# Redesigning a nanobody against a TrmB domain protein

The target is a transcription regulator TrmB N-terminal domain-containing protein from the DPANN group.

Target sequence: MDVQALRNLGLTEGEIKVYIALIRLGETTTGPLVDESGVSVSKVYVILDRLADKGLVSHIVRQKTKHFKAADPQRLIVYNKEKQEALKEQEKELQKLIPMLSLQEHTAMTEETAQVYDGLRGIQTARERTLKIMDKGDEMWIIGIAKTPYEGPMTPYFQDYHKRRYEKGIFCRYLYNNYANKHAVLSATYPLSEVRFMPPGLITHSWMEIYADTVTIGINKGKSFSVVIQNQEVANSFKIYSKLLWDMAAGFSARRKLKK

Starting nanobody, numbered sequentially along the chain: QVQLVESGGGLVQAGGSLRLSCAASGSTISFYTMGWYRQAPGKQRELVATIPPSDFTWYADSVKGRFTISRDNAKNTVYLQMNSLKPEDTAVYYCRHRNTGPFGYKSYWGQGTQVTVSS

Predicted structure:
Amino acid sequence: MDVQALRNLGLTEGEIKVYIALIRLGETTTGPLVDESGVSVSKVYVILDRLADKGLVSHIVRQKTKHFKAADPQRLIVYNKEKQEALKEQEKELQKLIPMLSLQEHTAMTEETAQVYDGLRGIQTARERTLKIMDKGDEMWIIGIAKTPYEGPMTPYFQDYHKRRYEKGIFCRYLYNNYANKHAVLSATYPLSEVRFMPPGLITHSWMEIYADTVTIGINKGKSFSVVIQNQEVANSFKIYSKLLWDMAAGFSARRKLKK
Amino acid sequence: QVQLVESGGGLVQAGGSLRLSCAASGSTISFYTMGWYRQAPGKQRELVATIPPSDFTWYADSVKGRFTISRDNAKNTVYLQMNSLKPEDTAVYYCRHRNTGPFGYKSYWGQGTQVTVSS
């Protein structure tokens, strides 16, 4: 029996063994359950308590002895729904916490910095910070985009970020380095978005993002890393460079007809 | 300090036109998003149009096709050309300059210019 679904649900190996044993045995006491599950006597009561807390096991006192049984297996679906609701509540609590943490960021936001991060975490952090301070009618630039960063495990984040971005009324100008980039097609469908391509034959392993007072540089060749520069004068200079590159790419547009 | 001086407001008949100007000093407008907002009596201030450094303009639905935002970077001035004016466009119009300073994001506003559209 493949029990991977139960592991994915968050049950420990001991919990799985005891649960399956109860399904097979029906209502029983701990003696037969220890034998069938292979879980030690010292652990079986703790495991039963954990399963009961999850609503997967119940008990009754019968003739001065506790008897245990598995709940209806449909309770596994109910338990999964309960986990989904708990995750939604955790998100709500994080939404309350974020403004408090943002207040503690104020001193760091007033300091000019240049930092290097492992992987793409620096870009993610810079995007979230600048999204908070940008407003309707502001713009950002993403220059030199290669397909690899947008076709990995970070893809759901990037799509969600751009949804929040255009819902807030912020323009994005994308300059891709390859006509065959699947993300360029998707980005061209977003509101408040315009896509162009570098001239044919230009392949880059880094890209730039410019928003508010910040420039980020992502590198995804070999070990990936990101550079985050928080400095208004640097951001202003890179906006000029971005506009020059943009204007050079005028003949290579994947234009959207809707602009807001 | 950034200072914004609006001009060009006044009284105009419905269907008429006005051009608002916003002259900026103390900061160049070429690096920052400039915008026009308006506030009618008893209402919240609302965004009318924006122009970021790339000239990727945005307009509220209520003014799209009738209003045009533009800038002259050499004069450090942003404009709002308002055509086909309606009585609903009556408001005080404000210019906005957004700047990211050492203490976070900051907006600068002008004192406003009155636009009154008579039917």

Every structure and binding effect here is a computed estimate, presumably a reasonable one, and none has been measured.

## 1. P52L + R98K

We begin with P52L + R98K, a predicted loss. In the starting nanobody, CDR2's P52 rests against target E139, while CDR3's R98 forms salt bridges with target D135 and D138. The variant has no reliable pose, so we cannot say which replacement is responsible.

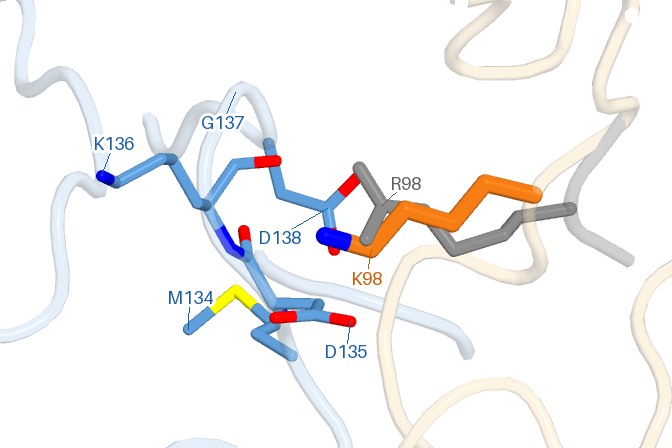
R98K near target D135, K136 and D138, with the old side chain gray, the new one orange and target residues blue. Each close-up shows one of several predicted models, with close polar atoms joined by dashes; some don't hold up in repeat predictions, and the text doesn't count them.

## 2. F56G + Y105S

F56G + Y105S ranks worse. CDR2's F56 lies against target F171, R173 and L192, and CDR3's Y105 against target I133. Removing both rings plausibly costs packing, though the new pose is too uncertain to show it.

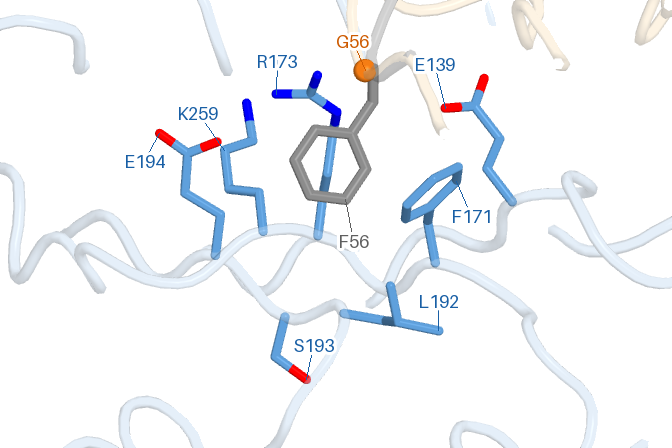
F56G beside target F171, R173 and L192.

## 3. S54Y + Y105F

With S54Y + Y105F, the nanobody is expected to be a weaker binder. CDR2's little S54 hydrogen-bonds to target E139 and R173, and a tyrosine may not fit there. But position 105 also loses its hydroxyl, and no clear pose emerges.

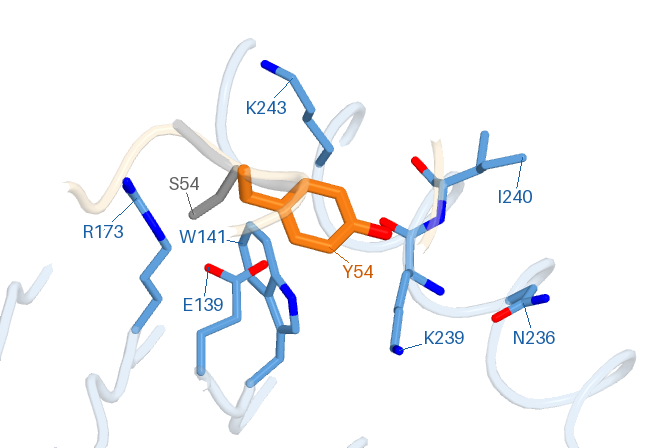
S54Y among target E139, W141 and R173.

## 4. P53A + F56Y

P53A + F56Y ranks about the same. In CDR2, alanine only grazes the target, as proline did. Tyrosine keeps the contact with target R173 and hydrogen-bonds to E194, but gives up F171 and L192, perhaps an even trade. The starting nanobody remains our working design.

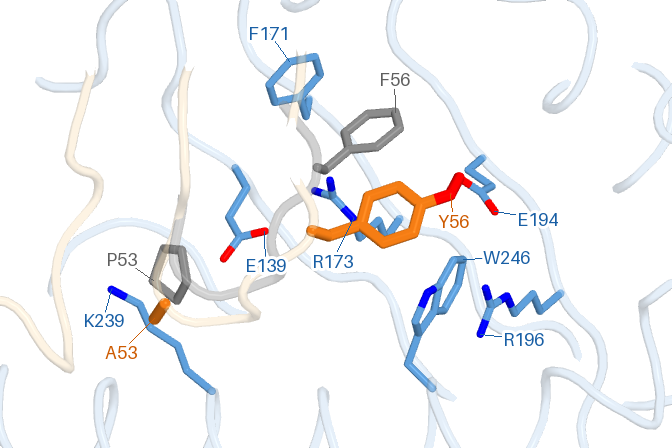
P53A + F56Y near target E139, F171, R173 and E194.

## 5. F56G + W58N

For F56G + W58N we get a predicted loss and no dependable pose. Both original CDR2 rings touch target F171, and W58 also lies against target K136. Glycine and asparagine probably offer too little nonpolar surface to cover that patch.

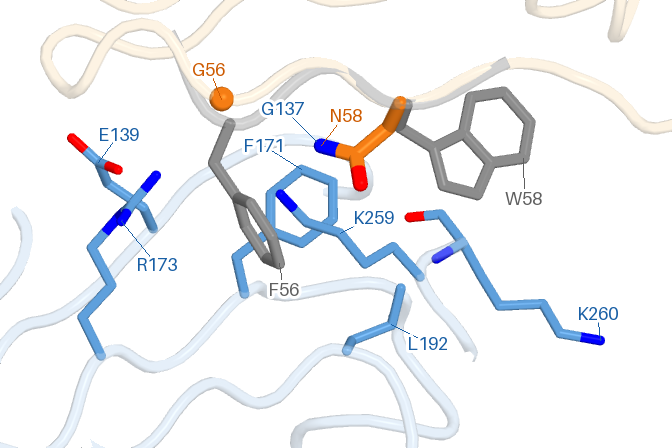
F56G + W58N near target F171 and R173.

## 6. F56I + F103R

F56I + F103R ranks better and becomes the working design. Isoleucine still packs against target F171 and R173, though no longer L192, so a ring seems unnecessary here. CDR3 position 103 has no steady contact before or after. These contacts leave the gain unexplained.

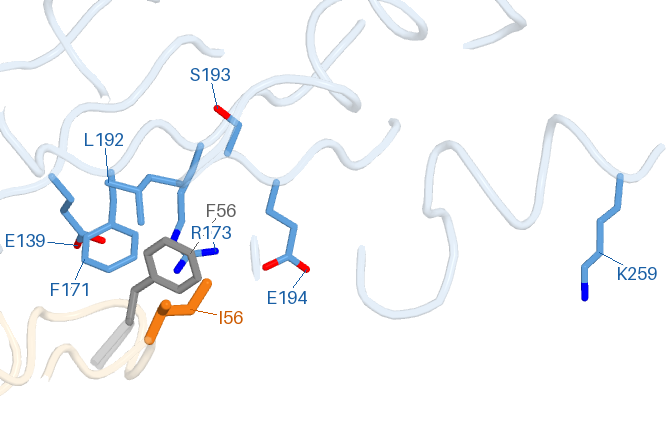
F56I beside target F171, R173 and L192.

## 7. G101T + P102S

Next, G101T + P102S is expected to be a weaker binder than the new working design. CDR3 position 101 only brushes the target either way. Position 102 exchanges packing on target E112 for a backbone hydrogen bond to D213. Losing proline's rigidity may outweigh that bond.

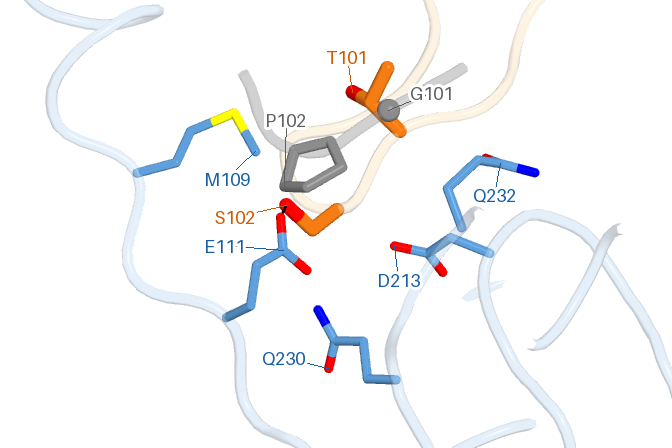
G101T + P102S near target D213 and Q232.

## 8. T50L + R96W

T50L + R96W brings a large predicted loss. CDR2's T50 sits against target G137, and CDR3's R96 forms a salt bridge with target D135. Tryptophan cannot supply that charge, and leucine may crowd the glycine, but we have no trustworthy pose to check.

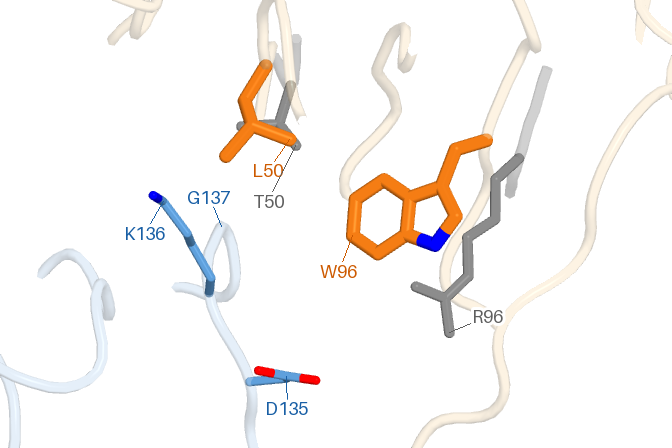
T50L + R96W beside target D135, K136 and G137.

## 9. P52I + P102E

P52I + P102E ranks far worse, with its placement unresolved. The two prolines pack on target E139 and E112, respectively. Isoleucine may be too bulky at the first site, and glutamate puts a negative charge where the loop met another one.

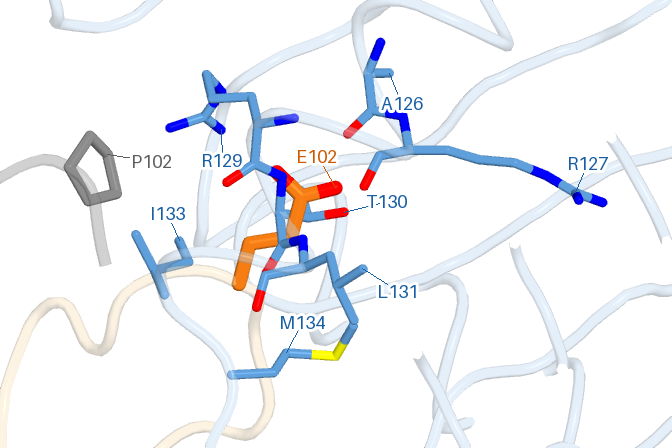
P102E with target R129, T130 and I133.

## 10. F31S + R96S

F31S + R96S is expected to be a much weaker binder, and no convincing pose forms. The serines remove CDR1's hydrophobic contact with target I240 and the charge paired with target D135. Either could matter.

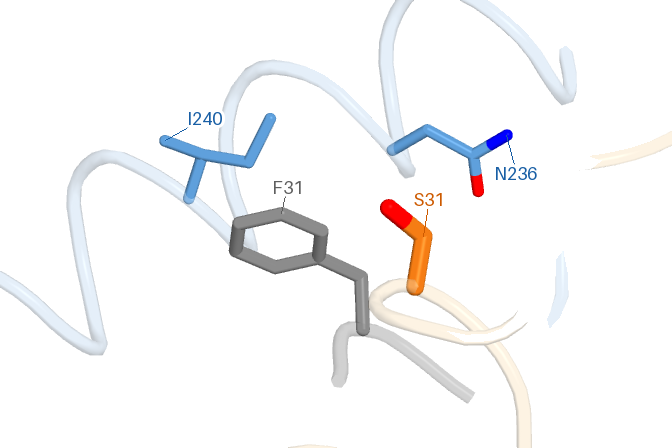
F31S near target N236 and I240.

## 11. Y32L + R98K

Y32L + R98K gives a predicted gain, and we carry both forward. The pose shifts. In CDR1, leucine drops tyrosine's hydrogen bond to target N236 and makes no steady contact. Lysine keeps the salt bridge to target D135, loses the one to D138, and hydrogen-bonds to the backbone of I133. So lysine can serve this acidic patch, which casts suspicion on P52L in trial 1.

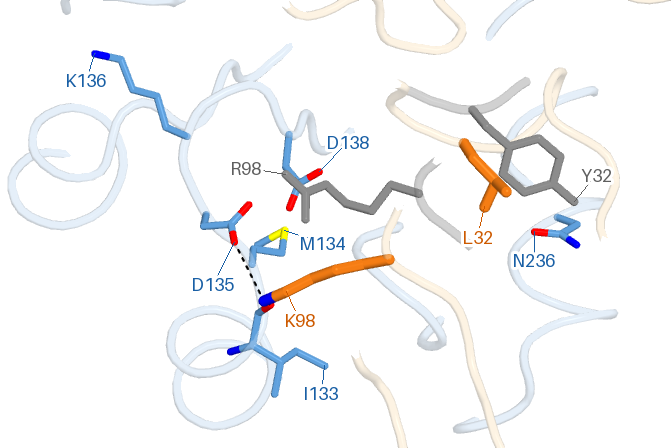
Y32L + R98K near target I133, D135, D138 and N236.

## 12. P102A + G104I

P102A + G104I ranks far worse and leaves the pose uncertain. In the working design, P102 just grazes target T110, and G104 has no steady contact. Contacts explain little here, but proline and glycine may be shaping CDR3.

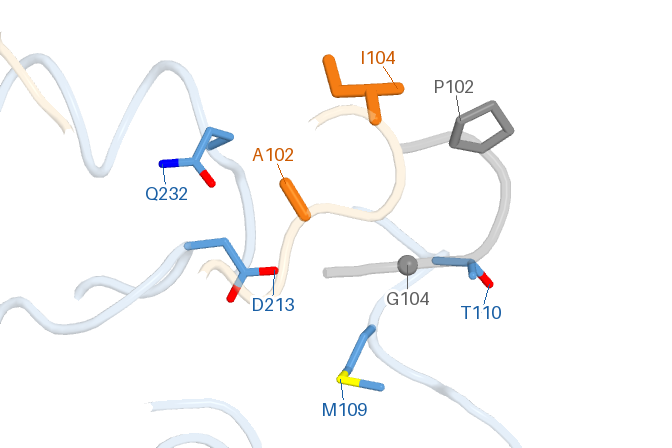
P102A + G104I near target T110, D213 and Q232.

## 13. P53K + R96I

With P53K + R96I comes a large predicted loss, again without a reliable pose. The binder's P53 hardly touches target E139, whereas R96 pairs with target D135. All three variants lacking R96 fare much worse, which implicates the salt bridge, though each carries a second replacement.

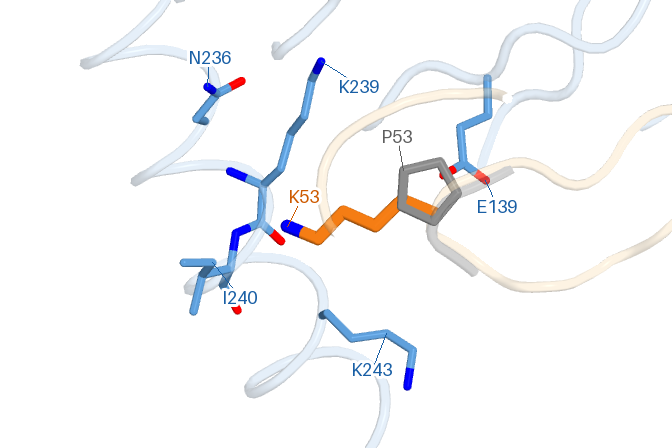
P53K near target E139, K239 and K243.

## 14. P52A + G101T

P52A + G101T is expected to be a much stronger binder and becomes the working design. Alanine still packs on target E139, and threonine lightly touches target R129 and D213.

The pose shifts, and the binder's W58 now packs on target F171. Its K98 regains the salt bridge to target D138 and trades its hydrogen bond to I133 for packing, while its Y105 leaves target A212. Since leucine and isoleucine at 52 both accompanied losses, a small side chain may let CDR2 settle better. Still, neither replacement is tested alone.

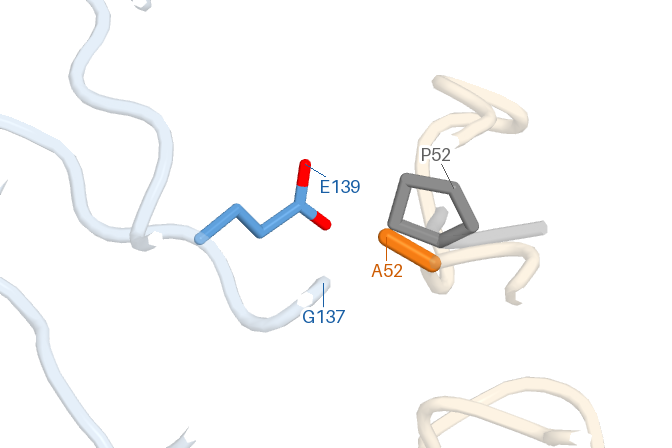
P52A beside target G137 and E139.

## 15. S54N + I56F

S54N + I56F ranks far worse, with no settled pose. The binder's S54 hydrogen-bonds to target E139 and R173 and nestles against W141 and K243, while its I56 packs on target F171. Phenylalanine was accommodated in the starting pose, so we suspect the asparagine, although the pose has since moved.

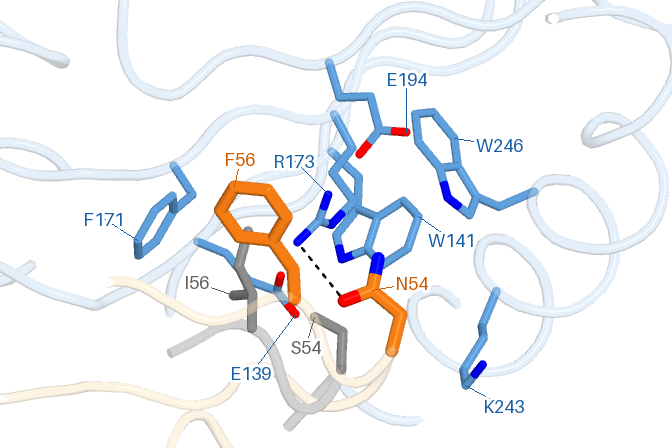
S54N + I56F among target E139, W141, F171 and R173.

## 16. T57W + T100Y

T57W + T100Y ranks level with the working design, which we keep. CDR2 position 57 only skims target F171 either way. In CDR3, tyrosine retains threonine's packing on target I133 and D213, adds A212 and hydrogen-bonds to D138. Meanwhile, the binder's K98 swaps packing on I133 for a hydrogen bond to its backbone. Extra contacts need not mean a predicted gain.

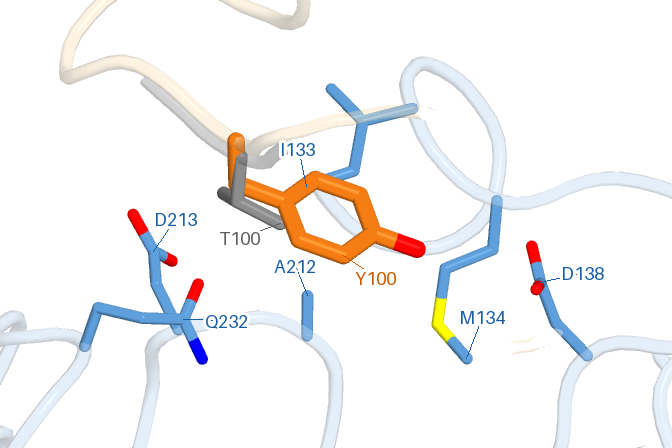
T100Y near target I133, D138, A212 and D213.

## What this target wants

The best design comes from trial 14 and carries Y32L + P52A + F56I + R98K + G101T + F103R. It ranks far better than the start, and its interface is predicted with confidence.

Final sequence: QVQLVESGGGLVQAGGSLRLSCAASGSTISFLTMGWYRQAPGKQRELVATIAPSDITWYADSVKGRFTISRDNAKNTVYLQMNSLKPEDTAVYYCRHKNTTPRGYKSYWGQGTQVTVSS

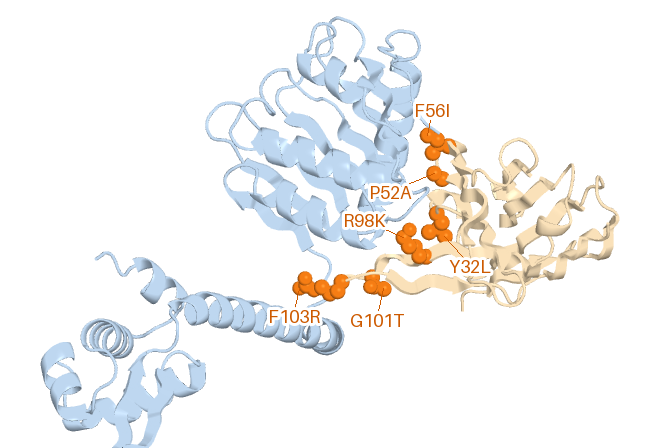
The whole final complex, with the target pale blue, the binder pale orange and changed side chains as orange spheres.

Because replacements always come in pairs, these lessons are inferences. The predictions favor positive charge at binder positions 96 and 98, facing target D135 and D138: arginine at the first, with lysine workable at the second. They favor small side chains facing target E139, namely alanine at 52 and a hydrogen-bonding serine at 54, which also reaches target R173.

They also favor nonpolar packing, with binder I56 and W58 on target F171, F31 on target I240, and Y105 on target I133. Binder T33, L47 and T50 cover the target's K136–D138 loop, and T100 meets target I133 and D213.

The predictions discourage removing the charge at 96, enlarging 52 or 54, reducing 56 to glycine, or replacing P102, which may hold CDR3 in shape.